Substitutions in a minibinder against a Nostocaceae PD-(D/E)XK nuclease family protein

The target was a PD-(D/E)XK nuclease family protein from Nostocaceae.

Target sequence: MSLFKNLLNLHSSSKPLEDFFTEIIAYFLSINTDILIDWLKYHSIISEENYININILTQKYYEPLDNHDYGSQPDIVIELTSETNTDVILIESKIAATEGDRQLQRYAEILSNLSYPKRRSLIYITRDYDPKESKKILPDSLCTKISFHQLRWYQFHSYLTKKDSDIFAK

Starting binder sequence: VSEEFEEFVERMAKEILKRSLERLGKSSTPEESREAYREERRDLEAFKRLVLRLAEREERRER

The predicted pose of the binder on its target:
């Protein structure tokens, strides 16, 4: 996947600057999948499992469900495939803005509607402090099917510096 | 054809990310966070302009 091509597509589509940051993050994770997996395990988002394929997507569009006014486009979609299962993670990243209209609840509903994943996770990672009530994001009907994780970007930076101070040399 | 440009863009992206994360690690007050955000925006705007200039040069060099 070409970062240059993805960035050109963002400009052609008049996407905001925050989407450019998202493409940079997705690119970094795509060339450092071992770090991605370790980070997800560190936060107990995934369990110990041998994944044979890791697919990282930006700009993936989901059609609106019956109760949605419009479709959804999570910042990053990660598909982790083992020999027998697929795990799906939706990530919403905020560095300047706050959550849009019911974004996290809509993403949870989309995740629950997917038939193929064995495990479903929703990550909300922000620059600024923006805590969410998990019960509003995952009502009782969804909380057994989906895990919700709130993280801060400074935690990601702290994780990277503890793991390897020279990680950007690659 | 554009391999050189792709590699340059990738190096700049890594530098942008490194700077962004360092700002997040150093910002301890609301004022510092606001300044870090302004610097972040400046870096992303400059990066966007660079990507566009490279795309225009590639189009002109196309056979």
């Amino acid at each position: 996947m070409s970062l240059f091509k993805n960035l050109l597509n963002l400009h052609s589509s008049s996407k905001p600057l925050e989407d450019f940051f998202t493409e940079i993050i997705a690119y970094f994770l795509s060339i450092n999948t071992d770090i991605l997996i370790d980070w997800l395990k560190y936060h107990s988002i995934i369990s110990e499992e041998n994944y044979i394929n890791i697919n990282i997507l930006t700009q993936k569009y989901y059609e609106p469900l019956d109760n949605h006014d419009y479709g959804s486009q999570p910042d990053i979609v990660i598909e982790l495939t083992s020999e027998t299962n697929t795990d799906v993670i939706l990530i919403e990243s905020k560095i300047a803005a706050t959550e849009g209209d019911r974004q996290l609840q809509r993403y949870a509903e989309i995740l629950s509607n997917l038939s193929y994943p064995k495990r479903r996770s929703l990550i909300y990672i922000t620059r600024d402090y923006d805590p969410k009530e998990s019960k509003k994001i995952l009502p009782d009907s969804l909380c057994t099917k989906i895990s919700f994780h709130q993280l801060r970007w400074y935690q990601f930076h702290s994780y990277l510096t503890k793991k390897d101070s020279d990680i950007f040399a690659k | 054809v554009s391999e050189e440009f792709e590699e340059f863009v990738e190096r700049m992206a890594k530098e942008i990310l490194k700077r962004s994360l360092e700002r997040l690690g150093k910002s301890s007050t609301p004022e510092e966070s606001r300044e870090a955000y302004r610097e972040e925006r400046r870096d992303l705007e400059a990066f966007k302009r660079l990507v566009l200039r490279l795309a225009e040069r590639e189009e002109r060099r196309e056979r």

All structures and outcomes described here were predicted by a model, and none was measured experimentally.

(1) The predicted effect of A36F on affinity was beneficial. Ala36, in the binder's second helix, had only grazed target Arg127, whereas Phe36 lay against both Arg127 and Ile95. The ring probably filled space that a methyl group could not, covering the isoleucine and the aliphatic stem of the arginine. Binder Leu24 also gained contact with target Phe21 and Ile95. This mutant became the parent, the design on which further substitutions were made.

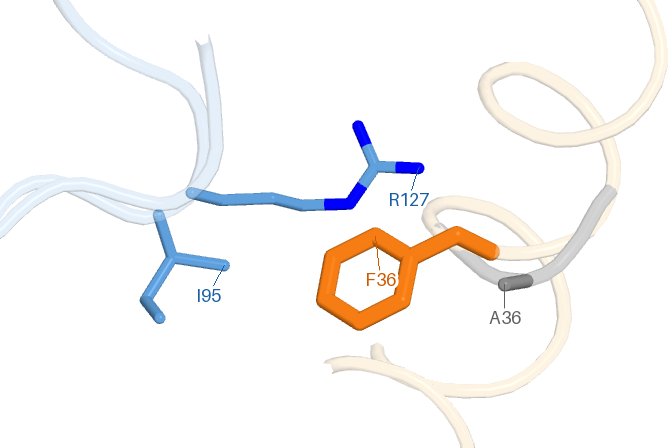
A36F beside target Ile95 and Arg127, with the old side chain in gray, the new one in orange and target residues in blue. Each close-up shows one of several predicted models, with close polar atoms joined by dashes; the discussion ignores those that don't recur across predictions.

(2) What Y37S did, basically, was reduce predicted binding sharply. Tyr37, in the second helix, had rested on target Ala96 and hydrogen-bonded to Asp128. The serine mutant could not be placed reliably on the target, so its contacts were unknown. Serine keeps a hydroxyl but presumably lacked the bulk and reach needed at these target loops. The parent was retained.

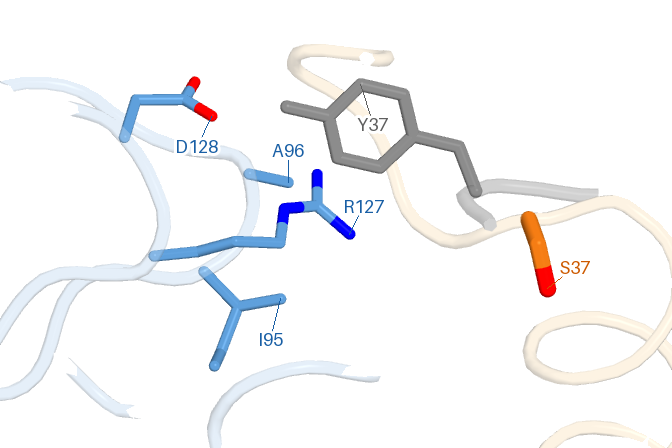
Y37S with target Ile95, Ala96, Arg127 and Asp128.

(3) Applied to the parent, L24Y+S33L was predicted to disfavor binding strongly. Leu24, in the loop between the binder's helices, had sat among target Phe21, Ile95, Arg127 and Trp153, while Ser33 in the second helix had hydrogen-bonded to Arg127. The mutant yielded no trustworthy binding geometry and was discarded. Tyrosine may have crowded the leucine's site, and a leucine side chain cannot hydrogen-bond, but the two effects could not be separated.

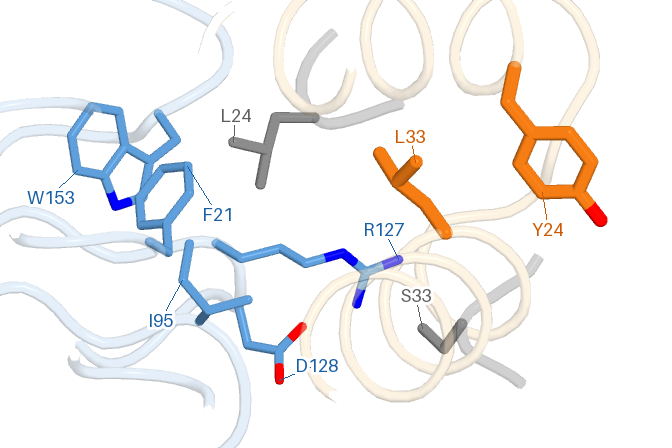
L24Y+S33L laid onto the parent's pose, with target Phe21, Ile95, Arg127, Asp128 and Trp153.

(4) Under L24Y+G25F, the computed affinity moved steeply downward. In the binder's loop, Tyr24 kept the same target neighbors as the leucine, and Phe25 leaned on target His157, which Gly25 had only skimmed. However, the hydrogen bond from binder Ser33 to target Arg127 disappeared, as did the contacts of binder Glu6 with target Phe4 and binder Ser20 with target Phe21. L24Y was common to this mutant and the previous one, which made it suspect, although losing a flexible glycine could also have strained the loop. Neither substitution was kept.

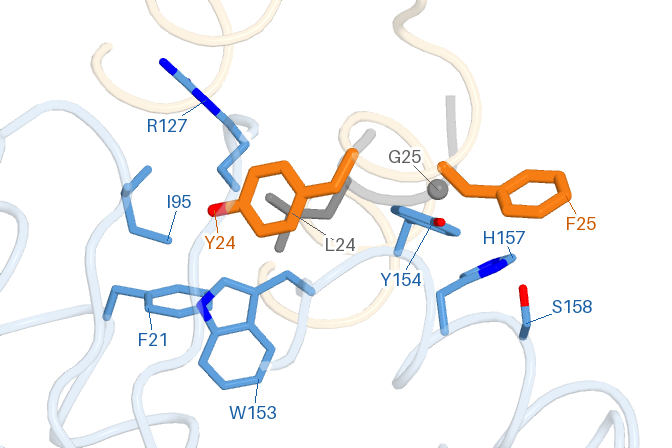
L24Y+G25F with target Phe21, Ile95, Arg127, Trp153, Tyr154 and His157.

(5) In terms of predicted binding, E40Q was neither a gain nor a loss relative to the parent. Glutamate and glutamine at this second-helix position both made only glancing contact with target Phe21. That ring gained binder Leu17 as a neighbor and lost binder Leu24. The charge at position 40 appeared to matter little, and the parent was unchanged.

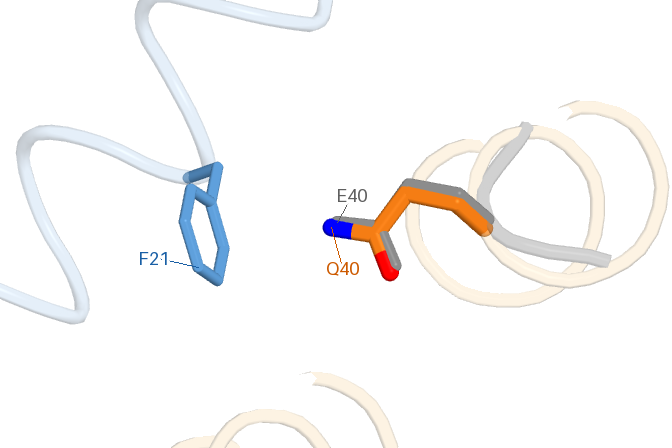
E40Q next to target Phe21.

(6) The effect of K14L+E40Q on modelled affinity was beneficial. Lys14, in the first helix, had hydrogen-bonded to the backbone of target Lys170. Leu14 instead nestled against target Tyr27, Phe28 and Ile31, while Gln40 remained at the fringe of target Phe21. Because E40Q alone had been neutral, the gain most likely came from K14L. Covering a hydrophobic patch on the target helix was apparently worth more than a polar link to a loop. Both substitutions were carried into the new parent.

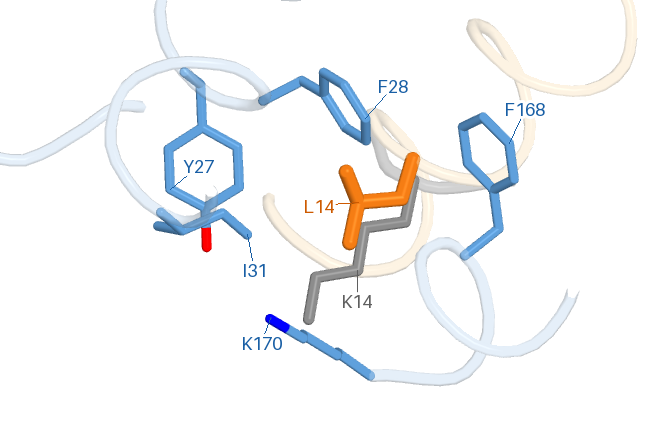
K14L with target Tyr27, Phe28, Ile31, Phe168 and Lys170.

(7) What Y37S did in this background was cut predicted binding severely. Tyr37 had lain against target Ile95, Ala96 and Arg127, with hydrogen bonds to the Ile95 backbone and to Asp128. Ser37 offered only a hydrogen bond to Arg127, and the adjacent binder Phe36 lost contact with Ile95. A small polar residue thus seemed unable to replace the tyrosine even when it found a partner. Tyr37 was retained.

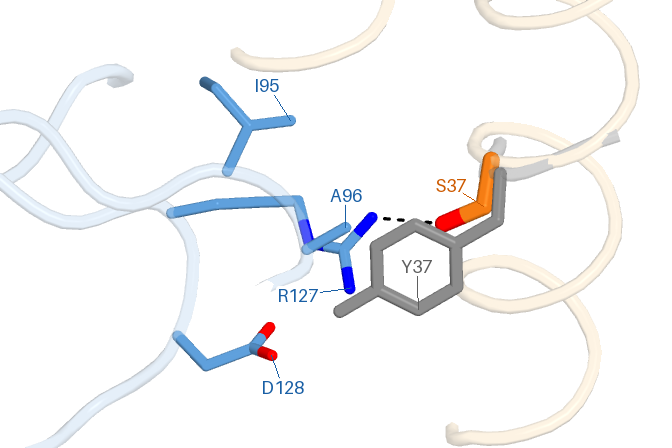
Y37S among target Ile95, Ala96, Arg127 and Asp128.

(8) Applied to the parent, F5S+S20T favored binding in the prediction. Both positions lay in the first helix. Ser5 sat against target Phe4, which the larger Phe5 had hardly reached, and Thr20 kept the serine's contact with target Phe21 while adding a methyl group. Backbone hydrogen bonds appeared between binder Leu21 and target His157 and between binder Lys26 and target Arg152, and binder Leu24 met target Tyr154. Binder Tyr37, meanwhile, lost its hydrogen bonds to target Ile95 and Asp128. The loop region may have settled more snugly, but neither substitution could be credited alone. This mutant became the parent.

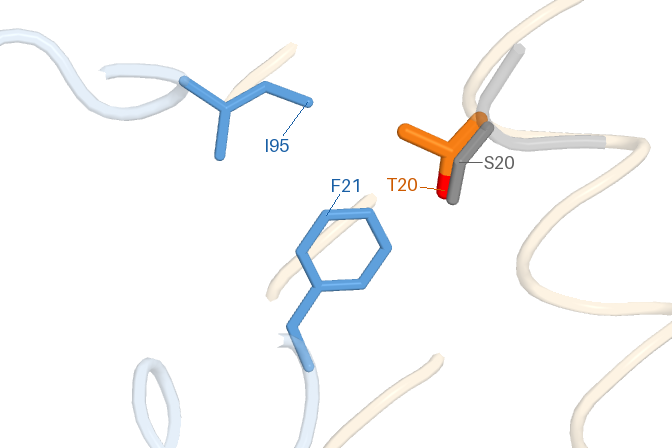
S20T with target Phe21 and Ile95.

(9) Under F47M, the expected affinity did not move appreciably. Phe47, in the second helix, had touched target Leu7 and Ile24, whereas Met47 reached only Leu7. Binder Ser5, Glu6 and Ala55 also lost contact with target Phe4, while binder Tyr37 gained a hydrogen bond to target Arg127. A flexible hydrophobic side chain appeared adequate here but offered no advantage, and Phe47 stayed.

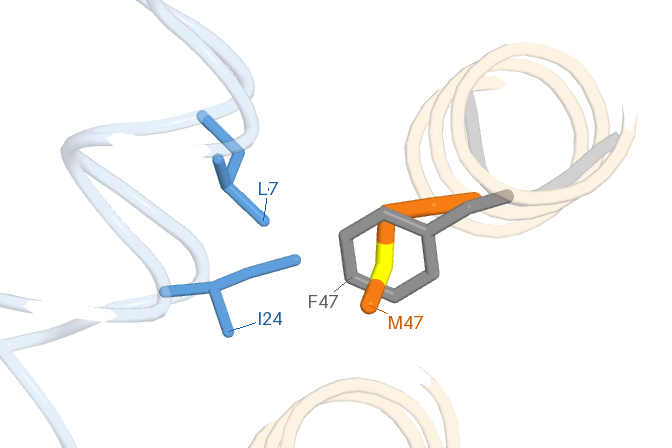
F47M with target Leu7 and Ile24.

(10) For modelled binding, E45F was neither a step forward nor a step back from the parent. Glu45, in the second helix, had rested on target Leu17, and Phe45 did the same without finding new partners. The position probably lay at the rim of the interface, where an aromatic ring had little more to cover. The substitution was not adopted.

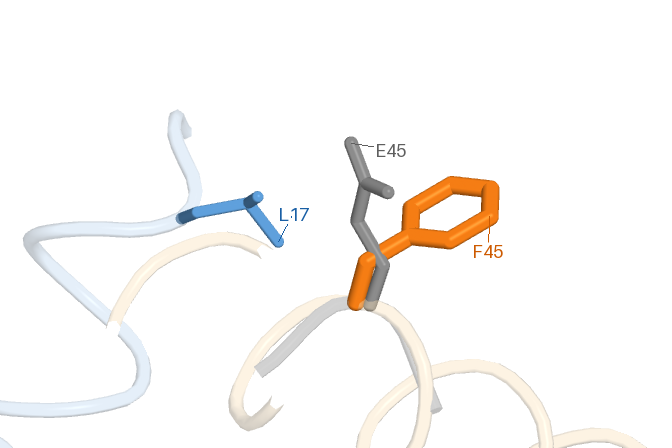
E45F beside target Leu17.

(11) The computed effect of L21A on affinity was detrimental. Leu21, late in the first helix, had bridged target His157 and Phe168. Ala21 preserved the contact and backbone hydrogen bond with His157 but no longer reached Phe168. Binder Leu24 and Lys26 came away from target Tyr154, and the backbone bond from Lys26 to target Arg152 was lost. Binder Tyr37 regained its hydrogen bonds to target Ile95 and Asp128, but this did not compensate. The leucine's bulk probably helped seat the following loop, and it was kept.

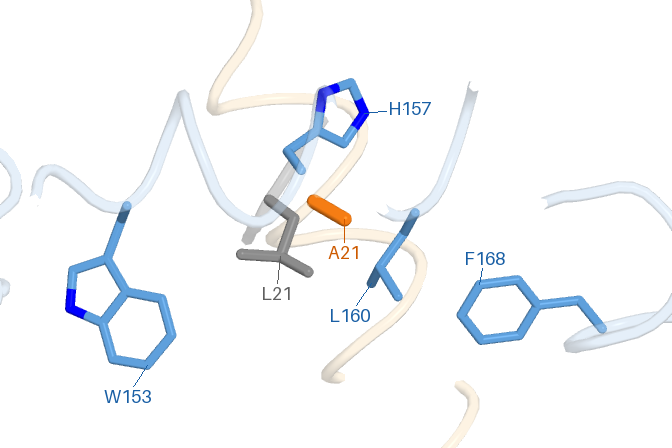
L21A with target Trp153, His157, Leu160 and Phe168.

(12) What E6D did, essentially, was leave predicted binding as it was. Glu6, early in the first helix, had lain along target Phe4, and the shorter Asp6 hydrogen-bonded to target Ser2 instead. Binder Tyr37 also recovered its bond to target Asp128. A polar contact at the target chain's end, probably exposed to water, seemed worth no more than the packing it replaced. The parent stood.

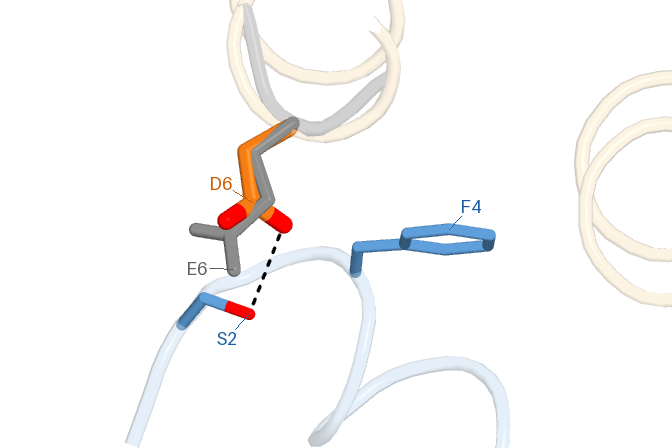
E6D with target Ser2 and Phe4.

(13) Applied to the parent, V51L was predicted to be binding-neutral. Val51, in the second helix, had fitted against target Phe4, Leu7 and Leu8. Leu51 kept Phe4 and Leu7 but exchanged Leu8 for Phe20, and binder Glu6 gained hydrogen bonds to the backbone of target Leu3 and Phe4. The hydrophobic surface evidently accommodated either aliphatic residue, and Val51 was left in place.

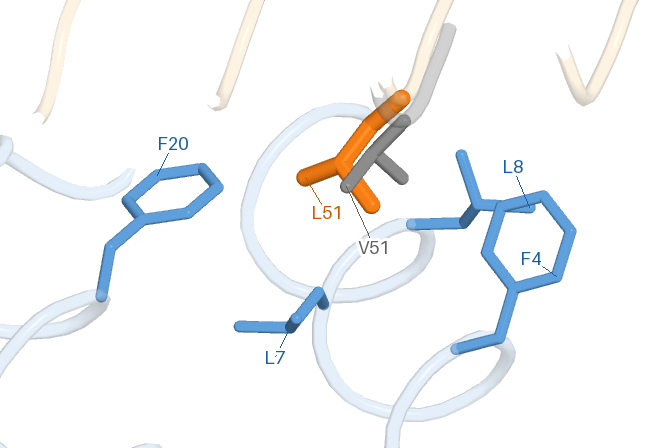
V51L with target Phe4, Leu7, Leu8 and Phe20.

(14) Under A55E, the modelled affinity stayed about level. Ala55, toward the end of the second helix, had contacted target Phe4 and Leu8, while Glu55 contacted only Leu8. The site was probably open enough for the carboxylate to remain in water while the side chain's stem touched the leucine. The substitution was not carried forward.

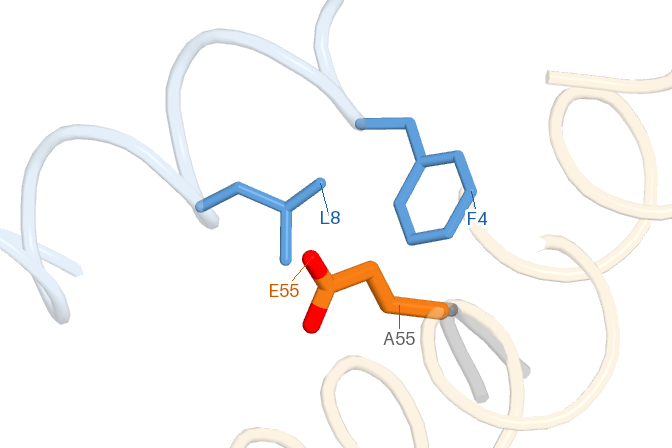
A55E with target Phe4 and Leu8.

(15) In terms of expected binding, V9I was on a par with the parent. Valine and isoleucine at this first-helix position both sat against target Leu3 and Phe4, so the extra carbon found no new partner. Hydrogen bonds appeared from binder Glu6 to the backbone of those target residues and from binder Tyr37 to target Arg127, without evident benefit. Val9 was retained.

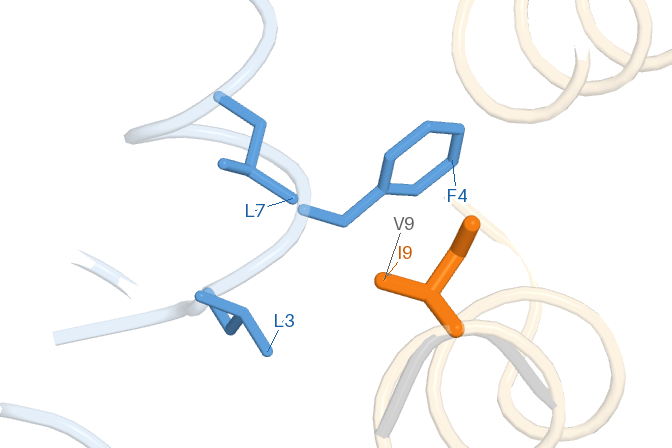
V9I with target Leu3, Phe4 and Leu7.

(16) The predicted effect of K18R+Q40A on affinity was strongly detrimental. Arg18, in the first helix, lay against target Phe168 as the lysine had. In the second helix, Gln40 had brushed target Phe21 and Ile95, and Ala40 only brushed target Leu17. Elsewhere, binder Leu21 lost its backbone hydrogen bond to target His157 and binder Leu24 left target Tyr154, although binder Leu17 and Phe47 gained hydrophobic contacts. The small changes at the substituted sites did not explain so large a drop, and neither could be singled out. The mutant was dropped.

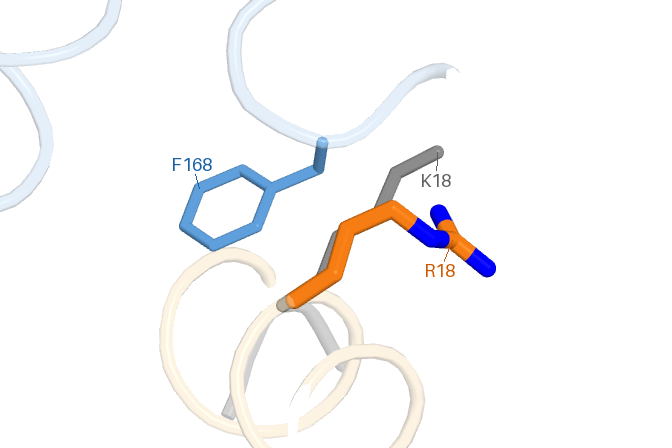
K18R beside target Phe168.

(17) What E10K+E45D did, in effect, was leave computed binding unchanged. Glu10, in the first helix, had both touched and hydrogen-bonded to target Tyr27. Lys10 gave up the bond but lay along Tyr27 and target Leu3. In the second helix, Asp45 nearly lost the contact that the glutamate had made with target Leu17. Unless the changes offset each other, neither the bond to Tyr27 nor the negative charge at position 10 was essential. The parent was kept.

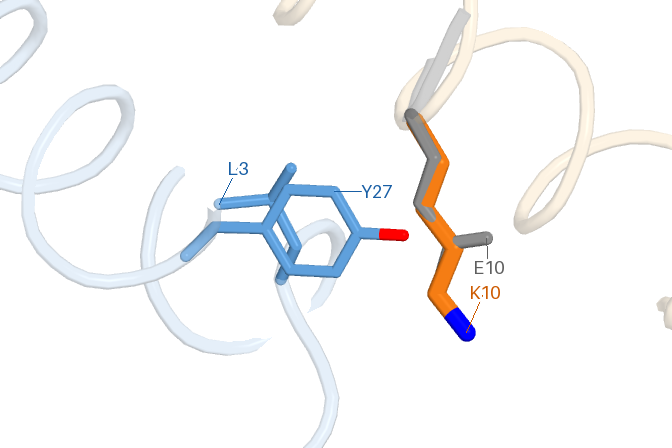
E10K with target Leu3 and Tyr27.

(18) Applied to the parent, E10Q+A13Q was predicted to disfavor binding heavily. In the first helix, Glu10 had engaged target Tyr27 and Ala13 had sat against target Ile24. No dependable pose was obtained for the mutant, and it was set aside. Since position 10 had accepted lysine, the likelier cause was a long polar glutamine forced into the alanine's close hydrophobic fit, although A13Q was not tested alone.

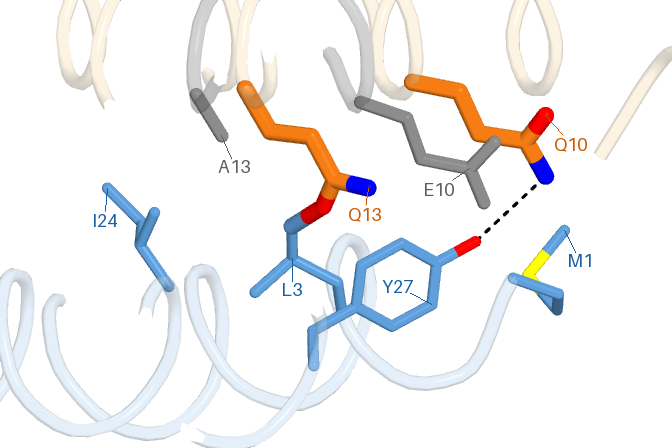
E10Q+A13Q with target Met1, Leu3, Ile24 and Tyr27.

The best design overall was mutant 8, which carried F5S+K14L+S20T+A36F+E40Q. It was predicted to bind far better than the starting design, and its interface was modelled with confidence.

Final binder sequence: VSEESEEFVERMALEILKRTLERLGKSSTPEESREFYREQRRDLEAFKRLVLRLAEREERRER

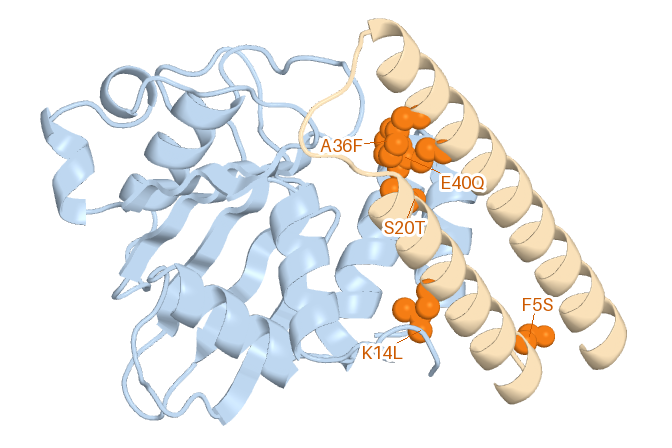
The final complex, with the target in pale blue, the binder in pale orange and side chains that differ from the start as orange spheres.

Overall, the predictions favored hydrophobic side chains sized to the target's surface. On the binder's first helix, they favored leucine at 14 against target Tyr27, Phe28 and Ile31, and leucine at 21 across target His157 and Phe168. On the second helix, they favored aromatic residues at 36 and 37, facing the target loops that carry Ile95, Ala96 and Arg127. The hydrogen bonds of Tyr37 came and went without tracking the outcome, suggesting that its ring mattered more. Ser5 and Thr20 were favored as a pair. Binder Leu17 and Leu44 also covered target Phe21 in the final model but were never varied.

Binder positions 9, 47 and 51, facing the hydrophobic surface around target Leu3, Phe4 and Leu7, each accepted a similar nonpolar residue. Positions 6, 10, 45 and 55 tolerated changes in length or charge, with no predicted gain. The predictions argued most directly against shrinking Leu21 or Tyr37. On the weaker evidence of paired substitutions, they also favored keeping a small residue at 13, leaving Leu24, Gly25 and Ser33 without added bulk, and avoiding K18R+Q40A.